# Swapping residues in a minibinder for a LysR-type helix-turn-helix protein

The starting design was a 93-residue minibinder whose strands and loops lay against a largely helical site on an HTH LysR-type domain-containing protein from a Thorarchaeota archaeon.

Target sequence: MEIVRSLRPRWKLWLEKSGVYVFGLGAYTLLRAIQKTGSLSEGARLAGMSYRYAWGVVRKIEKQLGVKLIETHRGGAVGGGGATVTEAALELMSVFSKIGDEFERVAARTFPRD

Starting binder: MIEVDVSVDESGNPTVSGNFDDLDVEPVREIIDLERGLYVAVLQEEEDGRYYVDVYRLEDGFARVVEESAREFDDEEEAVRELERLYRKWLAR

Folding the sequences together gives this model.
């Protein structure tokens, strides 16, 4: 297994519904940033997204799943206001991170660092 | 940051794609400048069909927004003109 020691695994994760893409790393990163900042606008910035792109990400998932992912509060200046992640968003984030954590654990055991 | 795959097709033309973005936020028009690491895209909002323009910096498998258009457009050609204006702006930097 000496040649394996020089290799490192890479992977991507996304969740599908009926074979259709729904939720991936971009959405996870955005929702986590919204959770930390309380703001869609600031969350989008931290996730490297424009406000409009970020809003589109959230709305598409909400439409695909029939649930709210964020609750907004009294709109502020242009580019956003207060926002909180919903229980549905937290569940998606939790499932996504748990699967990602298991991949990392397997990778660490299979490709140990010296 | 948005995960993207940056490559060059068989004809030598640059491409930018993302596994999760191919289904949801496919650009209507785009400029890909690999030498400057710039990606400018006309995007369309699903709900109202209006267009907007984002400028991205390409960074090793990711796109990070560096500017978005000041407004949305009802007409695709207006958005394309804004895409061209923003690209020229970032070329001058």

None of these binders was made or assayed, so every structure and outcome is a computed prediction.

Binder Val65 formed a backbone hydrogen bond with target Gly48, binder Asp54 hydrogen-bonded to target Ser50, and binder Glu68 and Glu72 made salt bridges with target Arg52. A binder loop containing Phe20, Asp21 and Asp24 reached target Tyr21, Tyr53 and Lys60. Each trial applied one or more swaps to the running best binder.

## Trial 1: Glycine in place of Asp54

With glycine in place of Asp54, contact with the target was predicted to weaken sharply. The aspartate had hydrogen-bonded from its strand to target Ser50, and without it the binder could not be placed reliably. Losing that bond may have mattered, as may glycine's tendency to destabilize strands. The starting design remained the running best.

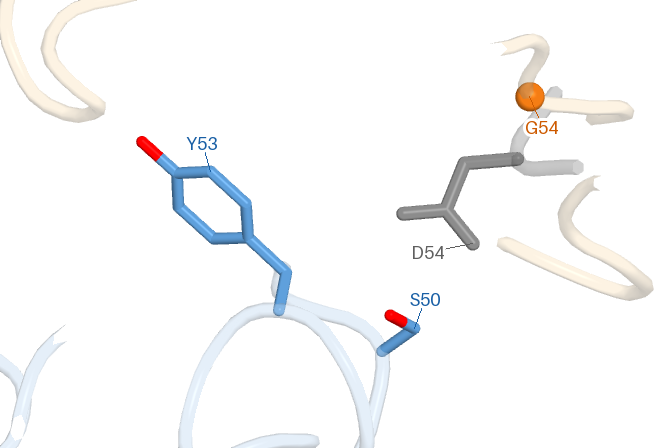
Glycine (orange) in place of Asp54 (gray), with target Ser50 and Tyr53 in blue. Dashes in these pictures mark polar contacts in a single prediction; the description keeps to bonds found in a majority of the models.

## Trial 2: Aspartate in place of Glu45

Aspartate in place of Glu45 seemed to help predicted binding. The glutamate, on a strand, had only grazed target Arg52 and Arg59. The shorter aspartate formed a salt bridge with Arg59, perhaps because its charge was better placed in this pose, although binder Phe20 left target Tyr21. This became the running best.

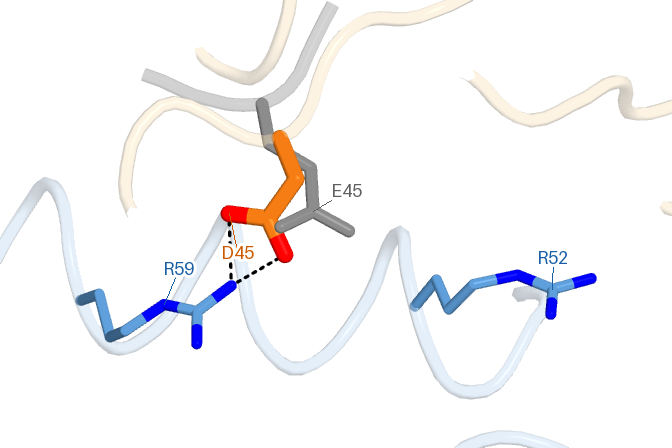
Aspartate in place of Glu45, with target Arg52 and Arg59.

## Trial 3: Tryptophan at 24, glutamate at 45, glutamine at 72

With tryptophan in place of Asp24, glutamate in place of Asp45 and glutamine in place of Glu72, the modelled binder appeared to bind less tightly. Binder position 24 gave up target Val57 and merely brushed target Tyr53. Position 45 lost its salt bridge to target Arg59, though binder Glu47 gained one, and position 72 stayed against target Arg52. No single swap could be blamed, and the set was dropped.

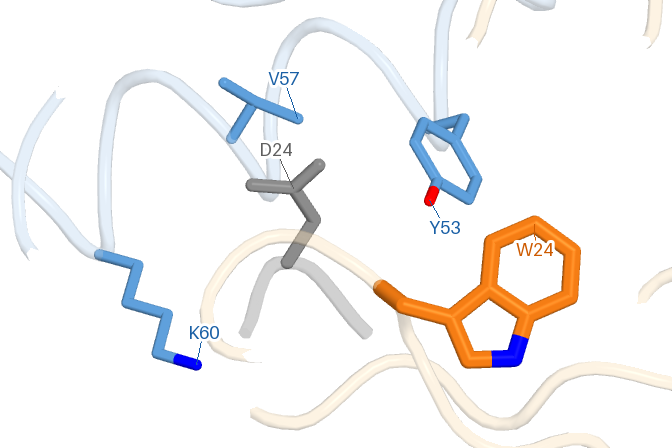
Tryptophan in place of Asp24, with target Tyr53, Val57 and Lys60.

## Trial 4: Glutamine in place of Glu72

When glutamine in place of Glu72 was applied alone, binding was expected to persist about unchanged. Either loop residue rested against target Arg52. That arginine lost its bonds to binder Glu68 and Ser69 but gained salt bridges with binder Asp45 and Asp48, suggesting that nearby acids could compensate. The swap was not kept.

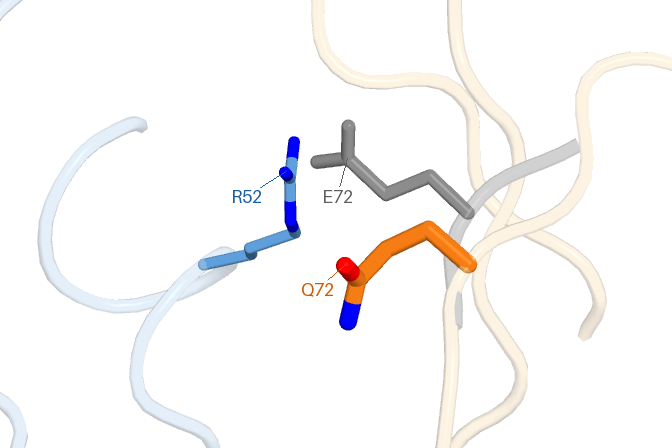
Glutamine in place of Glu72, with target Arg52.

## Trial 5: Tryptophan in place of Glu46

Tryptophan in place of Glu46 seemed to do little for predicted binding. In the running best, this loop glutamate had no stable partner. The tryptophan hydrogen-bonded to the backbone of target Gly56 and lay along target Arg59, Lys60 and Lys63, whose long carbon chains can support a ring. The contacts did not explain the lack of gain, and Glu46 stayed.

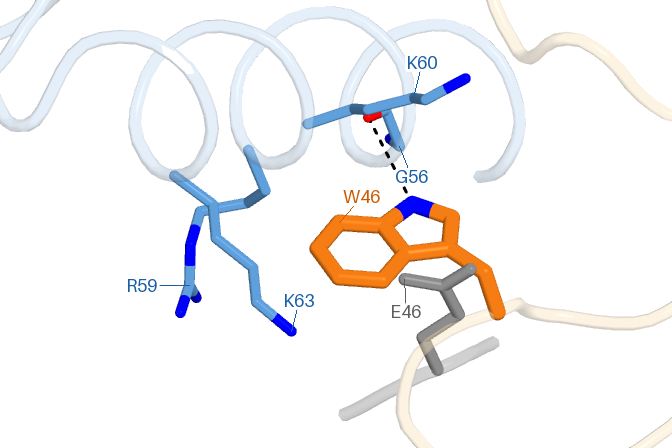
Tryptophan in place of Glu46, with target Gly56, Arg59, Lys60 and Lys63.

## Trial 6: Lysine in place of Glu46

With lysine in place of Glu46, the binder was predicted to hold the target less tightly. Neither residue made lasting contact, but a positive charge near target Lys63 and its basic neighbours could be repelled without touching them. Binder Ile2 also lost target Met49. The swap was discarded.

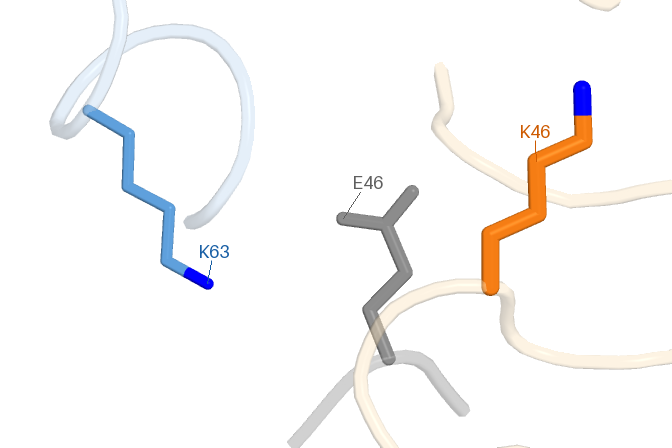
Lysine in place of Glu46, with target Lys63.

## Trial 7: Tyrosine in place of Arg64

When tyrosine was put in place of Arg64, binding was expected to stay much the same. Both side chains only skimmed target Gly48, so this strand position probably contributed little to the interface. The running best kept its arginine.

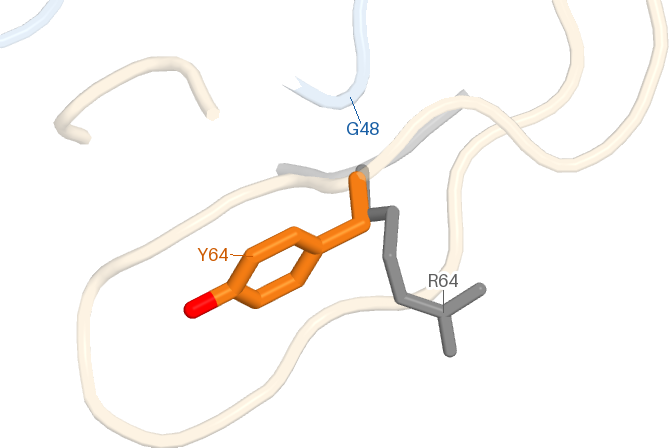
Tyrosine in place of Arg64, with target Gly48.

## Trial 8: Leucine at 19, glycine at 23, tryptophan at 24

Leucine in place of Asn19, glycine in place of Leu23 and tryptophan in place of Asp24 together seemed to help predicted binding. Position 19 remained marginal. Where Leu23 had grazed target Lys60, Gly23 hydrogen-bonded through its backbone to target Tyr53. Position 24 traded target Val57 for target Tyr21, Val22, Lys60 and Gln64. Binder Phe20 also engaged target Tyr53, and binder Glu3 paired with target Arg10.

Glycine's flexibility may have let the loop settle differently, since the same tryptophan had found little to touch in trial 3. The credit belonged to the group, and all three swaps were carried forward.

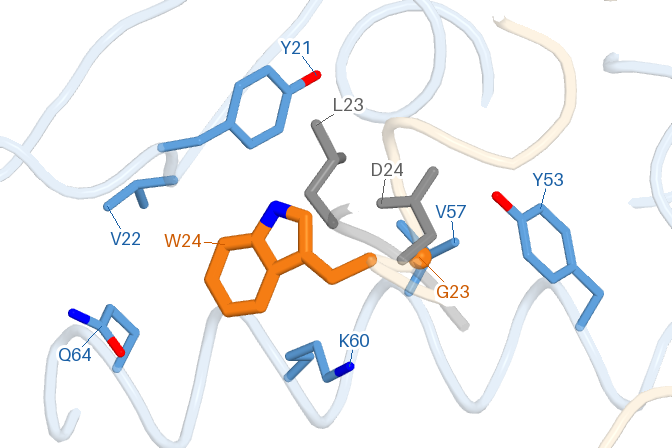
Tryptophan in place of Asp24 and glycine in place of Leu23, with target Tyr21, Val22, Tyr53, Val57, Lys60 and Gln64.

## Trial 9: Tryptophan in place of Tyr56

With tryptophan in place of Tyr56, the modelled binder appeared to bind less tightly. The strand tyrosine had scarcely reached target Gly48, whereas the larger ring pressed against target Tyr53. It may have disturbed the loop already there, because binder Phe20 lost its backbone hydrogen bond to that residue. The salt bridge to target Arg10 also disappeared. Tyr56 was retained.

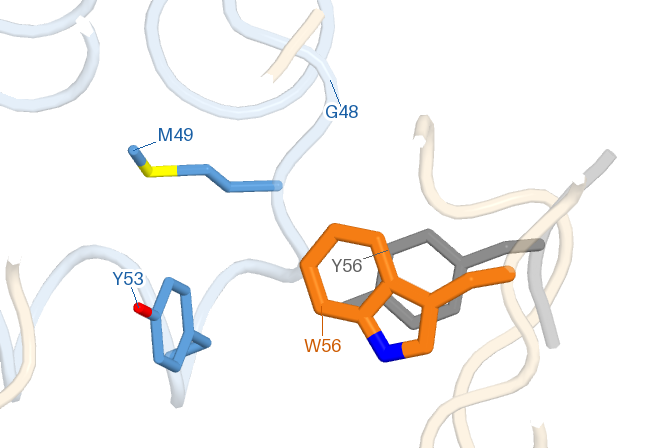
Tryptophan in place of Tyr56, with target Gly48, Met49 and Tyr53.

## Trial 10: Glutamine in place of Glu72

When glutamine in place of Glu72 was applied to the newer running best, binding was again expected to hold steady. This time the swap removed a salt bridge to target Arg52 while preserving side-chain contact, which suggested that this particular charge was dispensable. It was not carried forward.

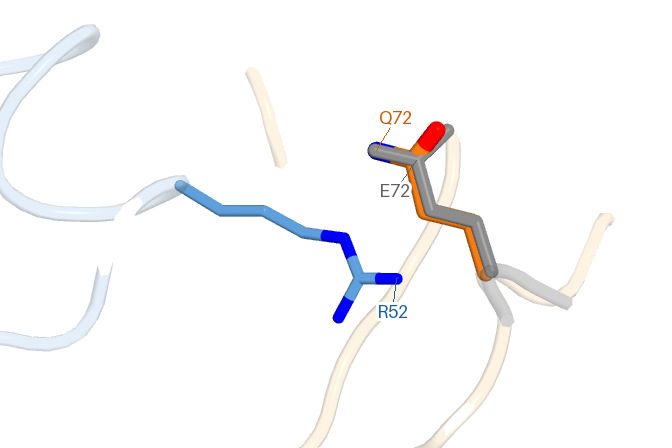
Glutamine in place of Glu72, beside target Arg52.

## Trial 11: Leucine at 1, serine at 22, tyrosine at 64

Leucine in place of Met1, serine in place of Asp22 and tyrosine in place of Arg64 seemed to hurt predicted binding. Leu1 preserved a backbone bond to target Ala47, and Tyr64 settled against target Gly48. Asp22 had hydrogen-bonded to target Tyr21 and the backbone of target Gly26 and Ala27, but serine merely leaned on that tyrosine. This loss was a plausible cause, though not isolated here. All three swaps were dropped.

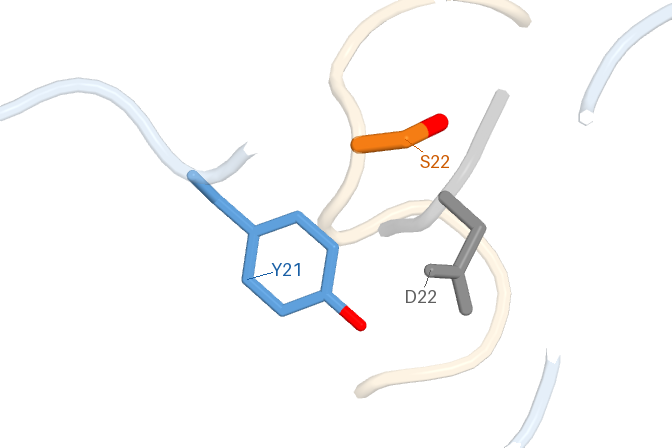
Serine in place of Asp22 near target Tyr21, with the old binder laid onto the new pose.

## Trial 12: Glutamate in place of Asp45

With glutamate in place of Asp45, the binder was predicted to bind more tightly. This reversed trial 2, but the aspartate's salt bridge had since vanished, and neither acid now held a target residue. Elsewhere, binder Leu19 gained a backbone hydrogen bond to target Tyr53, and binder Asp22 bonded to the backbone of target Gly24, while some other contacts lapsed. Direct contacts did not explain the gain, and the preferred length seemed to depend on the rest of the design. This became the running best.

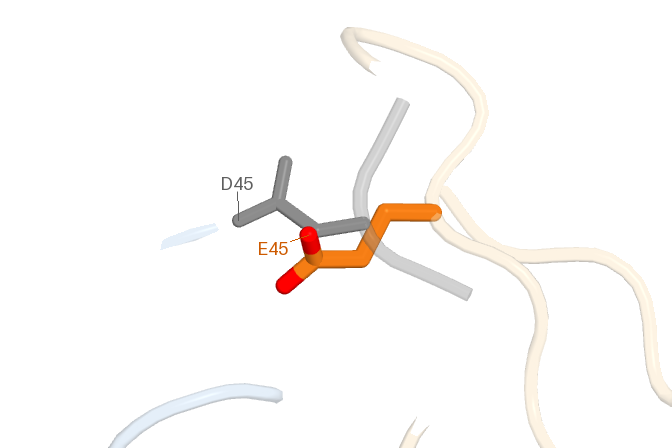
Glutamate in place of Asp45, with no target residue close enough to draw.

## Trial 13: Glutamine in place of Tyr52

When glutamine was put in place of binder Tyr52, contact with the target was expected to weaken. From its strand, the tyrosine had lain against target Arg52 and hydrogen-bonded to the backbone of target Tyr53. Glutamine kept only the arginine contact, probably because it lacked the ring's reach and rigidity. The tyrosine stayed.

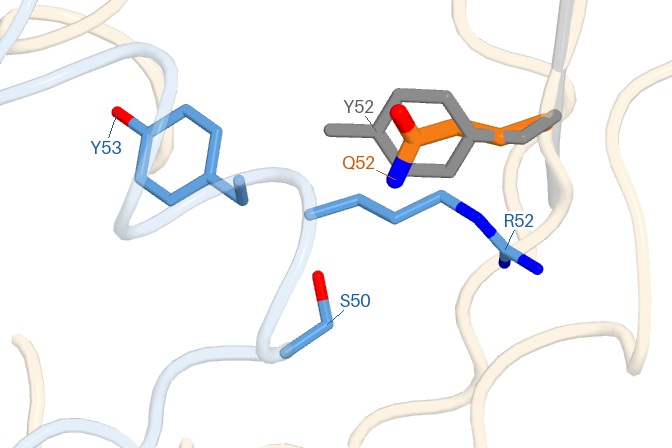
Glutamine in place of binder Tyr52, with target Ser50, Arg52 and Tyr53.

## Trial 14: Glutamine in place of Glu47

Glutamine in place of Glu47 seemed to make little difference to predicted binding. The loop glutamate had formed a salt bridge with target Arg59, and the neutral amide found no lasting partner. Exposed salt bridges often add little because water competes for both charges, which may have applied here. The running best was unchanged.

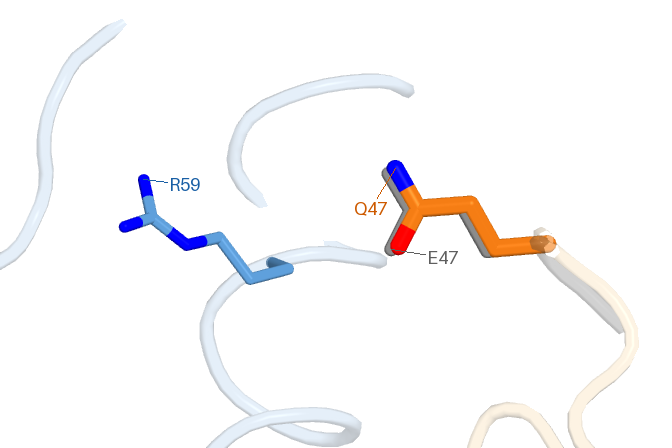
Glutamine in place of Glu47, with target Arg59.

## Trial 15: Alanine in place of Trp24

With alanine in place of Trp24, the modelled binder appeared to bind about as tightly. The ring had by now shifted onto target Gly56, Arg59, Lys60 and Lys63, whereas alanine touched only target Val57. Bulk here therefore seemed unnecessary, hinting that the gain in trial 8 had not depended on the ring. Trp24 remained in the running best.

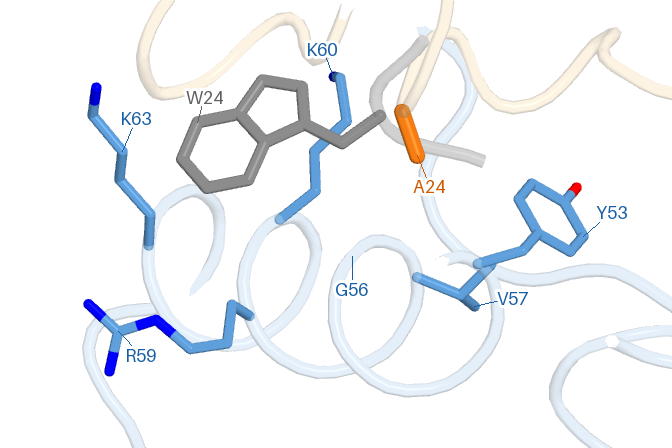
Alanine in place of Trp24, with target Tyr53, Gly56, Val57, Arg59, Lys60 and Lys63.

## Trial 16: Asparagine at 5, tyrosine at 20, lysine at 68

With asparagine in place of Asp5, tyrosine in place of Phe20 and lysine in place of Glu68, contact was predicted to weaken greatly. Position 5 lost its salt bridge to target Lys12, and position 20 moved from target Tyr53 to target Tyr21. Position 68 still touched target Ser50 but lost its hydrogen bond to the backbone of target Tyr51 and its salt bridge to target Arg52. Removing acids and adding a base opposite a positive surface was a likely cause, although the swaps were not separated. None was kept.

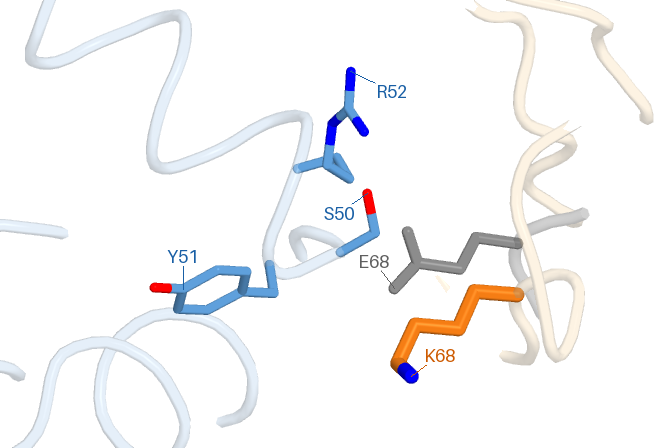
Lysine in place of Glu68, with target Ser50, Tyr51 and Arg52.

## Trial 17: Glutamate in place of Asp54

Glutamate in place of Asp54 seemed to leave predicted binding about where it was. The longer acid preserved the hydrogen bond to target Ser50, although binder Tyr52 and Glu68 lost their bonds to the target backbone. Set beside trial 1, this suggested that a hydrogen-bonding side chain mattered more than its exact length. Asp54 stayed.

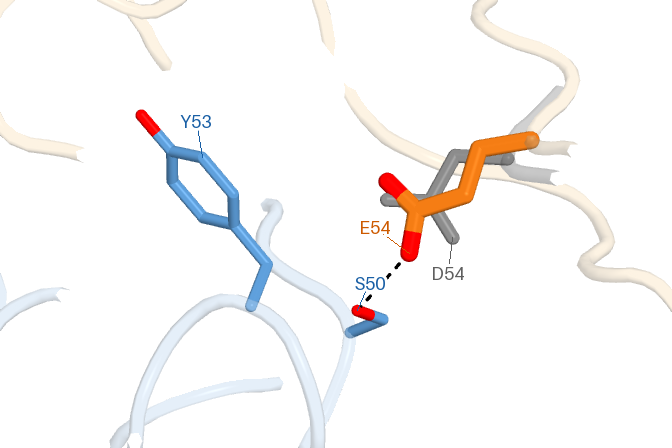
Glutamate in place of Asp54, with target Ser50 and Tyr53.

## Trial 18: Glycine in place of Asp22

With glycine in place of Asp22, the binder was predicted to bind far less tightly. The loop aspartate had nestled among target Tyr21, Gly24, Gly26, Ala27 and Val57, hydrogen-bonding to the tyrosine and to both glycines' backbones. These glycines lay near the start of a helix, where free backbone NH groups typically welcome a carboxylate. Binder Gly22 only brushed target Tyr21 and Lys60, and binder Gly23 lost its backbone bonds to the target. Consistent with trial 11, the aspartate appeared to anchor the loop, and it was retained.

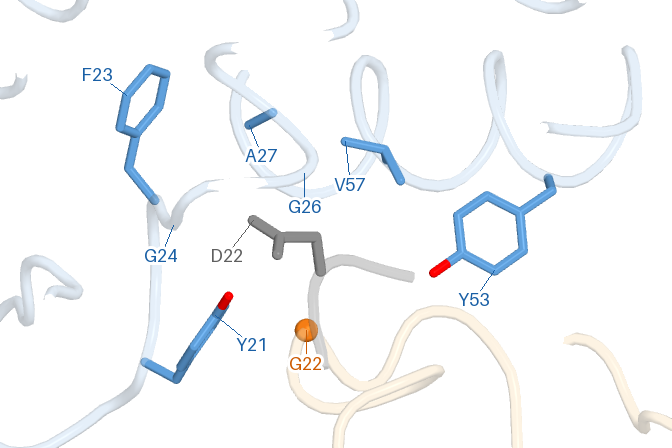
Glycine in place of Asp22, with target Tyr21, Phe23, Gly24, Gly26, Ala27, Tyr53 and Val57.

## The final design

The overall best came from trial 12: MIEVDVSVDESGNPTVSGLFDDGWVEPVREIIDLERGLYVAVLQEEEDGRYYVDVYRLEDGFARVVEESAREFDDEEEAVRELERLYRKWLAR

It was predicted to bind far better than the start, with a confidently modelled interface. Because position 45 had returned to glutamate, its only net changes were leucine in place of Asn19, glycine in place of Leu23 and tryptophan in place of Asp24.

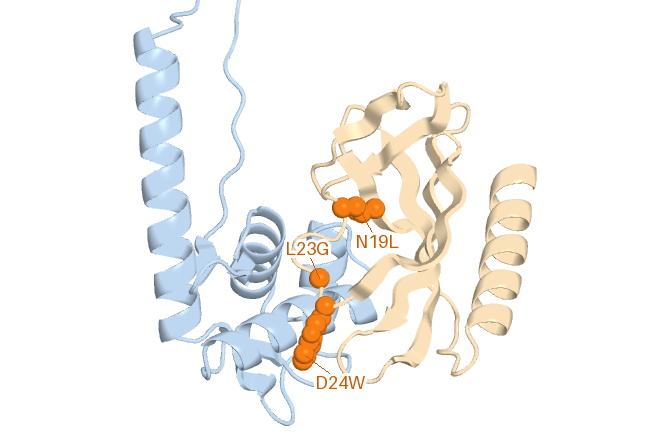
The final complex, with the target pale blue, the binder pale orange and side chains that differ from the start as orange spheres.

## What this target wants from a binder

The predictions favored aspartate at binder position 22 against the start of a target helix, either acid at 54 for target Ser50, and tyrosine at 52 beside target Arg52 and Tyr53. They also favored the loop carrying Leu19, Gly23 and Trp24 as a set, though alanine served about as well at 24. Backbone bonds from binder Met1 and Val65 to target Ala47 and Gly48 were present in both the starting and final designs.

Acids at binder positions 5 and 68, facing target Lys12 and Arg52, looked worth keeping, although they were only changed together. The charges at binder positions 47 and 72 were individually dispensable. The predictions disfavored glycine at 22 or 54, glutamine at 52, tryptophan at 56, and lysine facing the target's basic residues, most clearly at 46. Overall, they favored well-placed hydrogen bonds over added bulk.